# Shaping a nanobody interface with heat-shock protein HslJ

The target was HslJ from Psychromonas, possibly a single domain of it: MKLAPLVVLSLSTLLFACSNESNVNTETTMQVVELQDLQKEWQLVSIDNSDITVPSSLSVDDQTKANGNLACNNFFGNLELQENKLRIDKMGSTRKMCEPEVNSVEMTVSSTLSTWSDVKIIDQTLTLTGEKHTLVYSIK

The starting binder was a nanobody: QVQLVESGGGLVQAGGSLRLSCAASGFTISDTFVYWYRQAPGKEREWVAAILWFRNYTEYADSVKGRFTISRDNAKNTVYLQMNSLKPEDTAVYYCYVSIDGDYWGQGTQVTVSA

Folding the sequences together gives this model.
């Protein structure tokens, strides 16, 4: 007399194993900028959230020597990095005279680089937040 | 005390050459730019050339590029400016300059280029 109970085995969850999932979790740690992260060639893209078209660059070599173009003049100095603050010490430059707009960018870049700024790097974007100005660079 | 002494100026005809010297004392010129400037009568002082020894780096104002050469002799703690193909427009007092803990200028040397 009667009756086998039907056991329905539900097959669920097949994983999409073919993917390579690297699961991107939110990073929860503070960003710590290391000297190695700075040892690249950087192109200035904005000052205080305003895009600039005047070429300006910053490069840091395999040591702590920094060089680049402020806007009109080439510069050299020593990068100092301390607790996520950055400055270029002993900064010197060539002394060409350029048009007022270019000189204005140069003065802003020079004063910001030669004093301490908070440094942050996210996705190949370098942000220097100084006392008066914020410089944003991208990888060349 | 930082001192800079220029020499080698004089009178020369257009197309001629002069070599200026800047003897430095009171510090070793190794990690800083050394500059040549000039000032023509009634004009502002203008940059001419720069050298940074540790970077093997030199650069020139456009008006002198290809005619002037800046160099140094480490043993003599001296910077030079070789001026070739001189023009009357190059007539000026030439100054050596450094910026270390302040601005230091030499006394200048007169260069006069006659037509």
């Amino acid at each position: 007399m009667k009756l086998a109970p039907l056991v329905v085995l539900s097959l669920s969850t097949l994983l999409f194993a073919c993917s390579n999932e690297s699961n991107v979790n939110t990073e929860t740690t503070m960003q710590v900028v290391e000297l190695q992260d700075l040892q690249k060639e950087w192109q200035l893209v904005s000052i205080d959230n305003s895009d600039i078209t005047v070429p300006s660059s910053l490069s840091v070599d395999d040591q702590t020597k920094a060089n680049g173009n402020l806007a009109c003049n080439n510069f050299f100095g020593n990068l100092e990095l301390q607790e996520n603050k950055l400055r270029i010490d002993k900064m010197g430059s060539t002394r060409k005279m350029c048009e007022p707009e270019v000189n204005s960018v140069e003065m802003t870049v020079s004063s910001t680089l030669s004093t301490w700024s908070d440094v942050k790097i996210i996705d190949q974007t370098l942000t220097l937040t100084g006392e008066k100005h914020t410089l944003v660079y991208s990888i060349k | 005390q930082v001192q800079l002494v220029e020499s080698g100026g004089g009178l020369v005809q257009a197309g001629g050459s002069l070599r200026l010297s800047c003897a430095a004392s009171g510090f070793t010129i190794s990690d800083t730019f050394v500059y040549w400037y000039r000032q023509a009568p009634g004009k502002e002082r203008e940059w001419v050339a720069a050298i940074l020894w540790f970077r093997n780096y030199t650069e020139y104002a456009d008006s002198v590029k290809g005619r002037f050469t800046i160099s140094r002799d480490n043993a003599k703690n001296t910077v030079y400016l070789q001026m070739n193909s001189l023009k009357p427009e190059d007539t000026a007092v030439y100054y050596c300059y450094v910026s270390i803990d302040g601005d230091y200028w030499g006394q200048g040397t007169q260069v006069t280029v006659s037509a």

Residues are numbered sequentially along each chain, not by an antibody scheme. Every structure and outcome described here was computed, not measured.

## The site

The target offered a strand surface around Asn74 and Phe76, beside a loop running from Gly92 to the positively charged Arg95 and Lys96. Of the binder's three recognition loops, CDR1 and CDR2 made most of the starting contacts. Binder Phe33, Leu52, Arg55 and Tyr57 gathered around target Phe76, while the binder's framework residues Tyr37 and Trp47 lay against the target loop.

## CDR2 and the residues facing the target loop

The first candidate changed binder Glu59 to Leu, and predicted affinity fell far below that of the starting design, the initial running best. Glu59 had rested against target Thr94 and formed a salt bridge with target Lys96. With leucine, the binder could not be placed reliably, plausibly because a hydrocarbon side chain cannot pair with that charge.

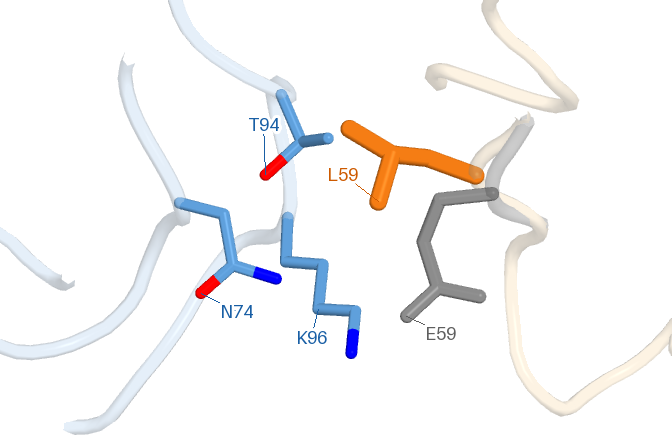
Glu59 to Leu is overlaid on the earlier pose near target Asn74, Thr94 and Lys96, with the old side chain gray, the new one orange and target residues blue. The close-ups each come from a single predicted structure, whose polar contacts are dashed; a bond that most other predictions lack is treated as absent in the text.

The complex bearing binder Tyr57 to Ala was predicted to be much looser than the running best. Tyrosine had hydrogen-bonded to target Asn74 and leaned on target Phe76 and Thr94. Alanine's methyl group was probably too small to replace it, and no convincing pose emerged.

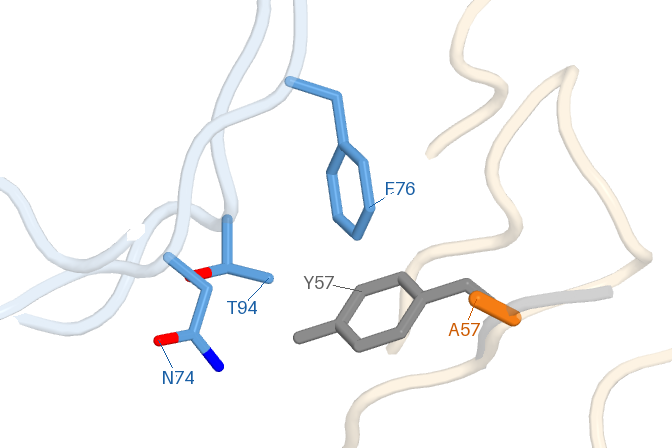
Tyr57 to Ala is overlaid on the earlier pose beside target Asn74, Phe76 and Thr94.

With binder Tyr35 to Ile, Tyr57 to Phe and Tyr97 to Lys together, modelled binding suffered badly. These edits removed the groups that hydrogen-bonded to target Asn74 and the Ser93 backbone, and introduced a positive charge where Tyr97 had grazed target Arg95. The binder's placement became uncertain, but no single edit could be blamed.

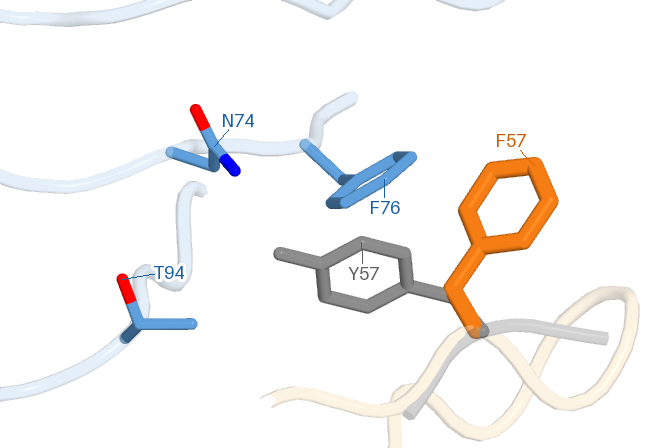
Tyr57 to Phe is overlaid on the earlier pose beside target Asn74, Phe76 and Thr94.

In the Tyr97 to Thr variant, the binder's predicted hold was weaker. This CDR3 position lost only a glancing contact with target Arg95, so the effect may have been indirect. Binder Phe33 left target Ser93, and binder Arg55 lost target Lys65 and its hydrogen bond to the target Ala66 backbone, although binder Trp53 now reached that lysine.

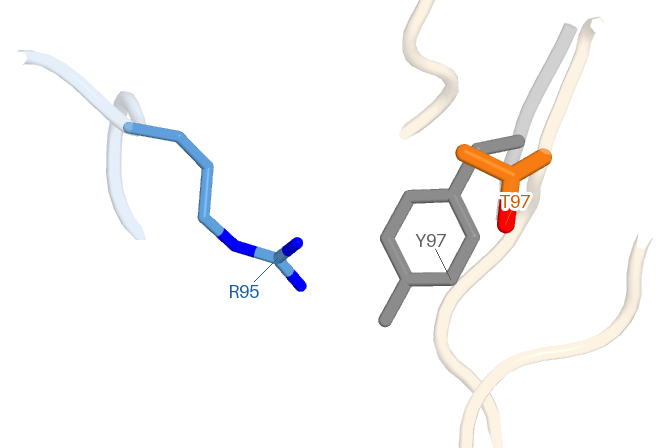
Tyr97 to Thr is shown with target Arg95.

Changing binder Tyr57 to Arg greatly lowered expected affinity relative to the running best, still the starting design. No dependable pose was found. A flexible, charged chain was apparently a poor substitute for the ring that had met target Asn74, Phe76 and Thr94.

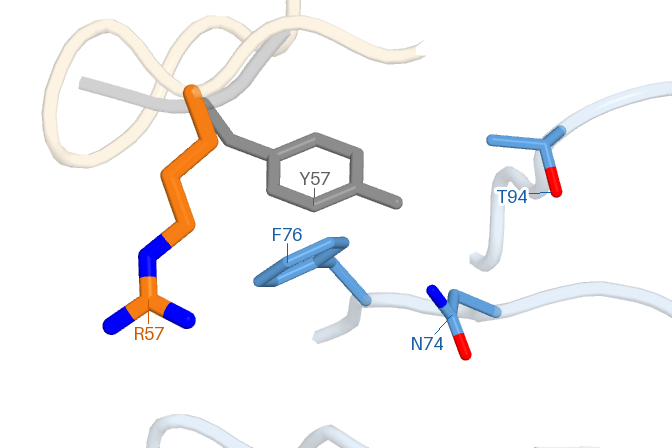
Tyr57 to Arg is overlaid on the earlier pose beside target Asn74, Phe76 and Thr94.

The complex bearing binder Tyr35 to His, Arg55 to Leu and Ser99 to Glu was predicted to be tighter. Where serine had only brushed target Arg95, Glu99 formed a salt bridge. Leu55 kept the contact with target Phe76 but gave up those with target Lys65 and Ala66, while His35 lost the hydrogen bond to target Ser93 and only skimmed that residue and Arg95.

Adding an acid near an arginine and removing a positive charge near a lysine probably improved the charge match, though the edits were not separated. All three were carried forward in the new running best.

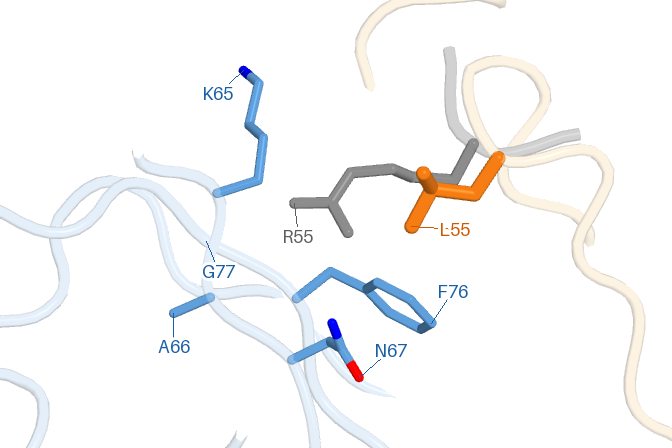
Arg55 to Leu is shown with target Lys65, Ala66, Asn67, Phe76 and Gly77.

## CDR2 along the target strands

With binder Tyr57 to Thr, computed binding suffered. Threonine still touched target Asn74 but lost tyrosine's hydrogen bond to it and its contact with target Phe76. Binder Phe54 gained contact with that ring, evidently without making up the difference.

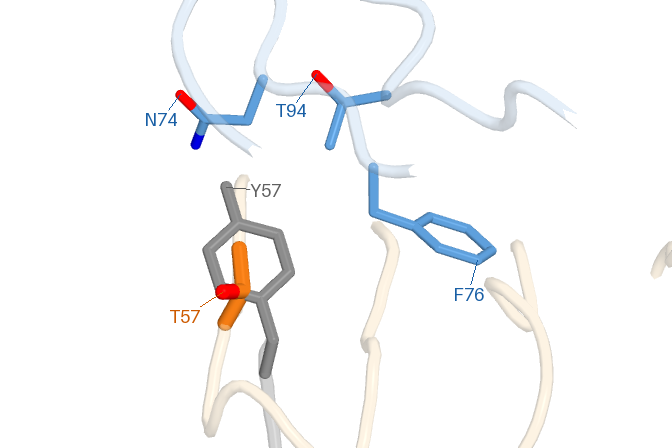
Tyr57 to Thr is shown with target Asn74, Phe76 and Thr94.

In the Phe54 to Tyr variant, the binder's predicted hold was far stronger. Phenylalanine had simply lain against target Lys65. Tyrosine kept that contact, reached target Phe76 and hydrogen-bonded to target Asp61 and Gln63, suggesting that one added hydroxyl anchored the ring to polar partners.

Elsewhere, binder Asp31 gained a salt bridge with target Lys65 and binder Leu55 met target Asn67, while binder Tyr57 left target Phe76. This candidate became the running best.

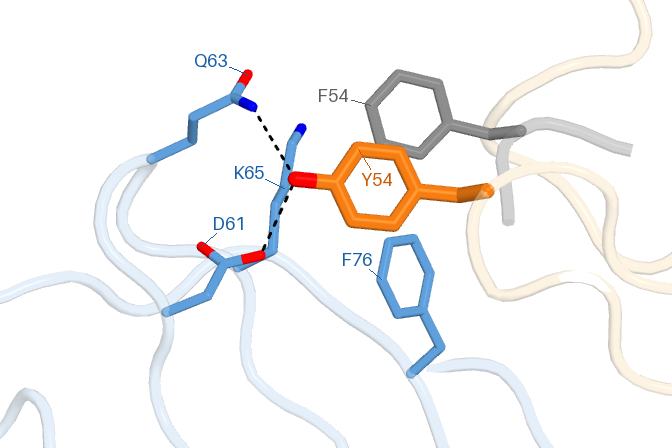
Phe54 to Tyr is shown with target Asp61, Gln63, Lys65 and Phe76.

The next candidate combined binder Thr28 to Asp, Tyr54 to Asp and Glu99 to Trp, and its predicted affinity was sharply lowered. Thr28 had made no lasting contact, but the other edits removed the hydrogen-bonding ring and the charged partner of target Arg95. Either loss might explain why no reliable pose remained.

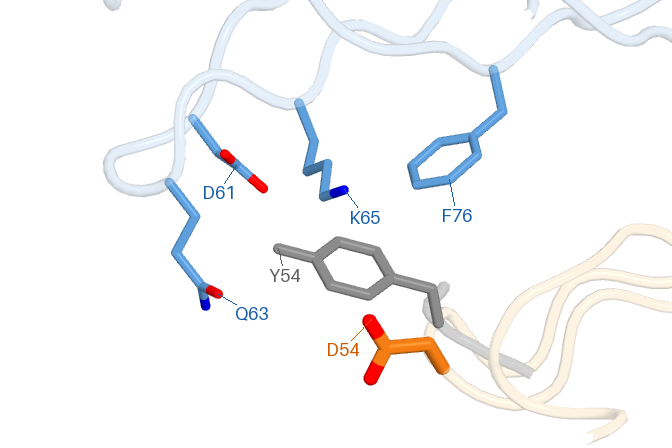
Tyr54 to Asp is overlaid on the earlier pose near target Asp61, Gln63, Lys65 and Phe76.

The complex bearing binder Tyr57 to Ile was predicted to be about as tight as the running best, which was retained. Isoleucine stayed against target Asn74 without the hydrogen bond or the contact with target Thr94. In this background, a sizeable nonpolar side chain seemed sufficient.

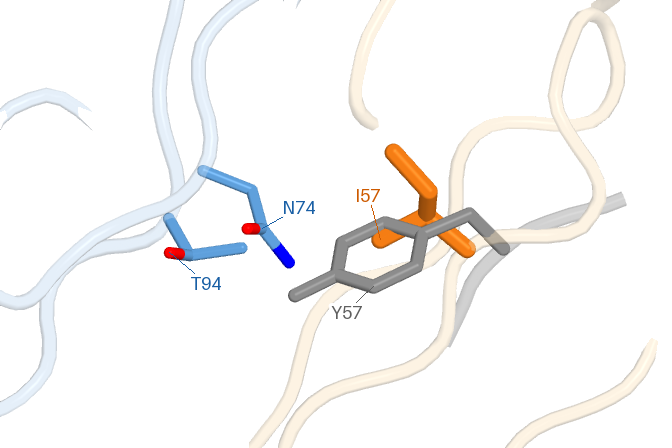
Tyr57 to Ile is shown with target Asn74 and Thr94.

With binder Tyr54 to Ser, modelled binding suffered severely. Serine made no persistent contact, and binder Leu55 lost target Asn67. A hydroxyl alone was apparently not enough without the ring that carried it out to target Asp61 and Gln63 and lay against target Lys65 and Phe76.

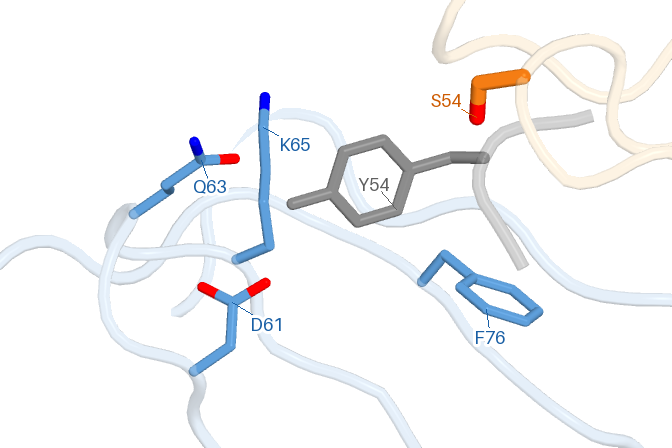
Tyr54 to Ser is shown with target Asp61, Gln63, Lys65 and Phe76.

## CDR1 and its neighbors across the site

In the variant with Phe33 to His, Tyr54 to Leu and Asp101 to Leu, the binder's expected hold was far weaker. Phe33 had spanned target Phe75, Phe76 and Gly92 through Thr94, whereas histidine, in a shifted pose, rested on target Gly92 and hydrogen-bonded to its backbone and that of Lys90. Leu54 touched target Lys65 and Gly77 but lacked tyrosine's hydrogen bonds, and Leu101 lost aspartate's salt bridge with target Lys90. Any of these could have contributed.

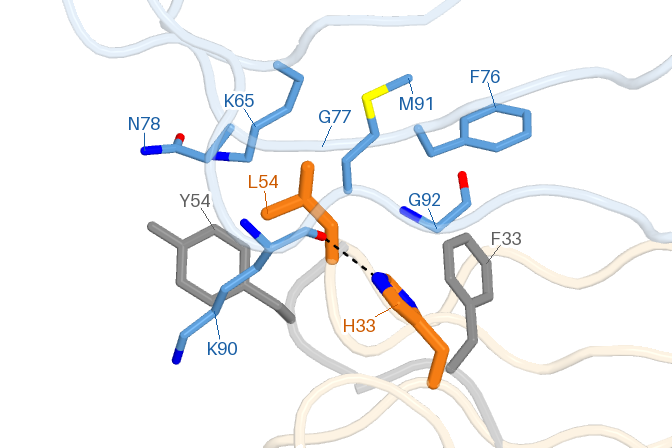
Phe33 to His and Tyr54 to Leu are shown in the new pose near target Lys65, Phe76, Gly77, Lys90 and Gly92.

Another candidate joined binder His35 to Tyr, Tyr54 to Asp and Leu55 to Glu, and predicted affinity again dropped steeply. Tyr35 hydrogen-bonded to target Ser93 and Arg95, and Asp54 traded tyrosine's contacts for a salt bridge with target Lys65. However, the pose moved, binder Asp31 lost its own bridge to that lysine, and Glu55 kept neither of leucine's contacts with target Asn67 and Phe76. The new polar contacts apparently could not repay these losses.

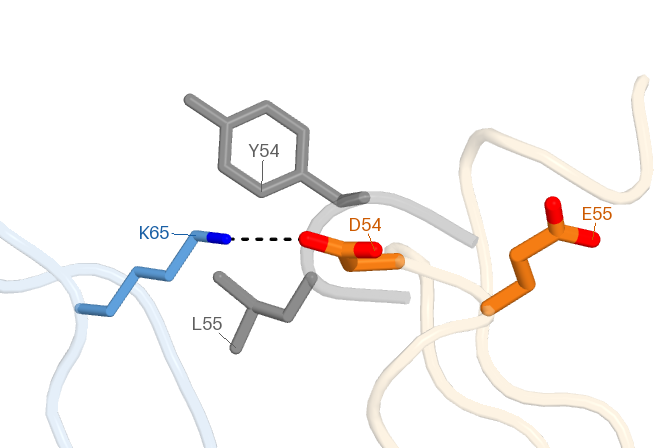
Tyr54 to Asp and Leu55 to Glu are shown in the new pose with target Lys65.

The complex bearing binder Phe33 to His alone was predicted to be much looser. Histidine again exchanged broad packing for backbone hydrogen bonds to target Lys90 and Gly92. As the pose shifted, binder Asp31, Tyr54 and Leu55 lost their links to target Lys65, Gln63 and Asn67, respectively. The polar ring may have drawn the binder away from its other partners.

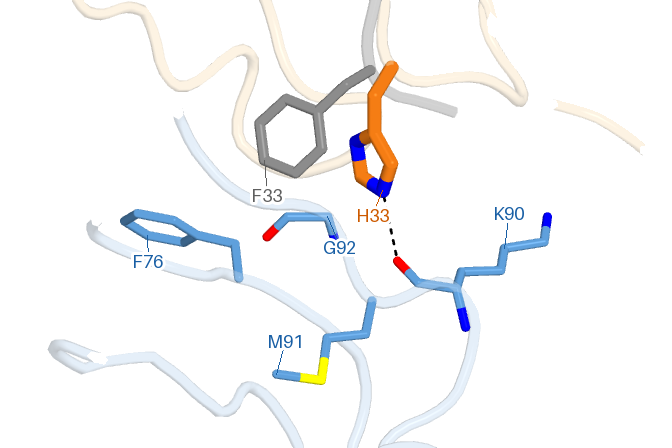
Phe33 to His is shown in the new pose with target Phe76, Lys90, Met91 and Gly92.

With binder Glu59 to Thr, computed binding suffered heavily, and no trustworthy pose was found. Short, neutral threonine could not reproduce the salt bridge with target Lys96. Together with the leucine result, this suggested a need for glutamate's charge and perhaps its reach.

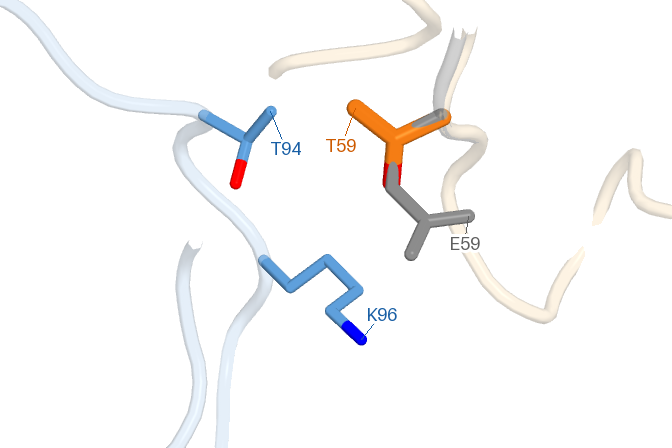
Glu59 to Thr is overlaid on the earlier pose near target Thr94 and Lys96.

In the variant with Phe33 to Met, Tyr54 to Asn and Asp101 to Tyr, the binder's predicted hold was much weaker. Methionine retained target Phe76, Gly92 and Ser93 but missed Phe75 and Thr94. Neither Asn54 nor Tyr101 engaged the target steadily, so their predecessors' bonds to target Asp61, Gln63 and Lys90 were gone. Methionine's own effect could not be judged.

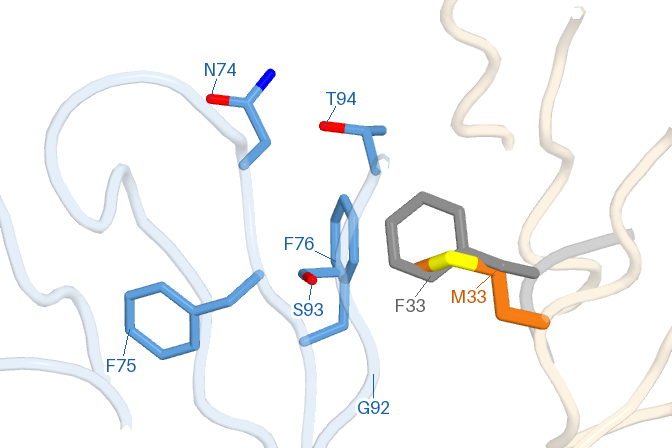
Phe33 to Met is shown with target Asn74 through Phe76 and Gly92 through Thr94.

Changing binder His35 to Thr lowered expected affinity far below that of the running best. Histidine had only grazed target Ser93 and Arg95, and threonine grazed target Thr94, while binder Tyr97 actually gained packing and a hydrogen bond with target Arg95. The contacts did not explain this result.

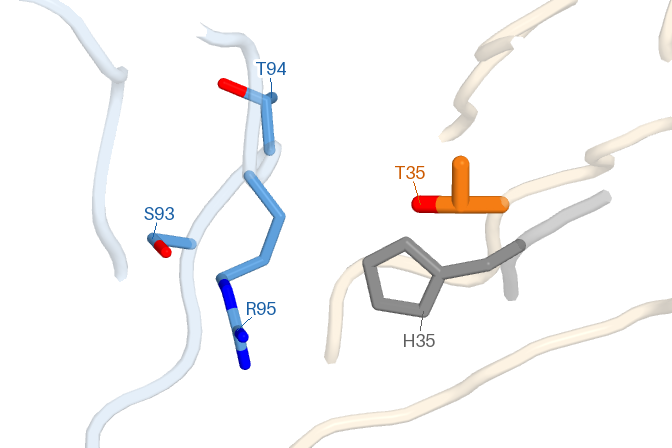
His35 to Thr is shown with target Ser93, Thr94 and Arg95.

The complex bearing binder Tyr57 to His was predicted to be far looser. Histidine lay against target Phe76 instead of Asn74 and Thr94, and the pose changed. Despite some new contacts, binder Asp31, Phe33 and Leu55 lost their links to target Lys65, Thr94 and Asn67, respectively. Since isoleucine had been tolerated, nonpolar bulk seemed to matter more here than a ring.

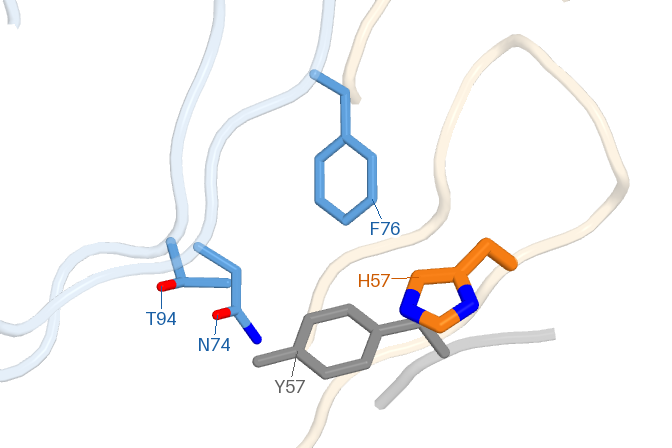
Tyr57 to His is shown in the new pose with target Asn74, Phe76 and Thr94.

## The whole interface

The best design carried Tyr35 to His, Phe54 to Tyr, Arg55 to Leu and Ser99 to Glu, and was predicted to bind far better than the start, with a confidently modelled interface.

Its sequence was: QVQLVESGGGLVQAGGSLRLSCAASGFTISDTFVHWYRQAPGKEREWVAAILWYLNYTEYADSVKGRFTISRDNAKNTVYLQMNSLKPEDTAVYYCYVEIDGDYWGQGTQVTVSA

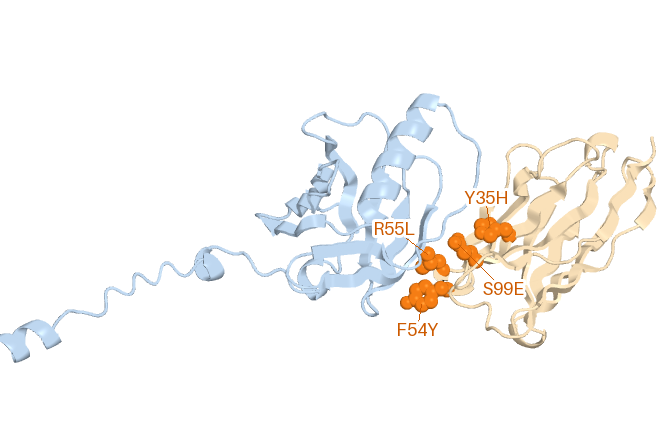
The final complex is shown with the target pale blue, the binder pale orange and the side chains that differ from the start as orange spheres.

The predictions favored a hydrophobic cluster around target Phe76, formed by binder Phe33, Leu52, Tyr54 and Leu55. Single edits supported a nonpolar ring at binder position 33 and tyrosine at 54, whose hydroxyl could reach target Asp61 and Gln63. Binder position 57 suited a bulky, largely nonpolar side chain, either tyrosine or isoleucine.

Around this cluster, the favored design met the target's positive charges with acids: binder Asp31, Glu59, Glu99 and Asp101 paired with target Lys65, Lys96, Arg95 and Lys90, respectively, although only Glu59 was tested alone. The predictions argued against neutral replacements at binder position 59, short side chains at 54, histidine at 33, and alanine, threonine, arginine or histidine at 57. They also disfavored threonine at binder positions 35 and 97, even though the residues it replaced made little direct contact with the target.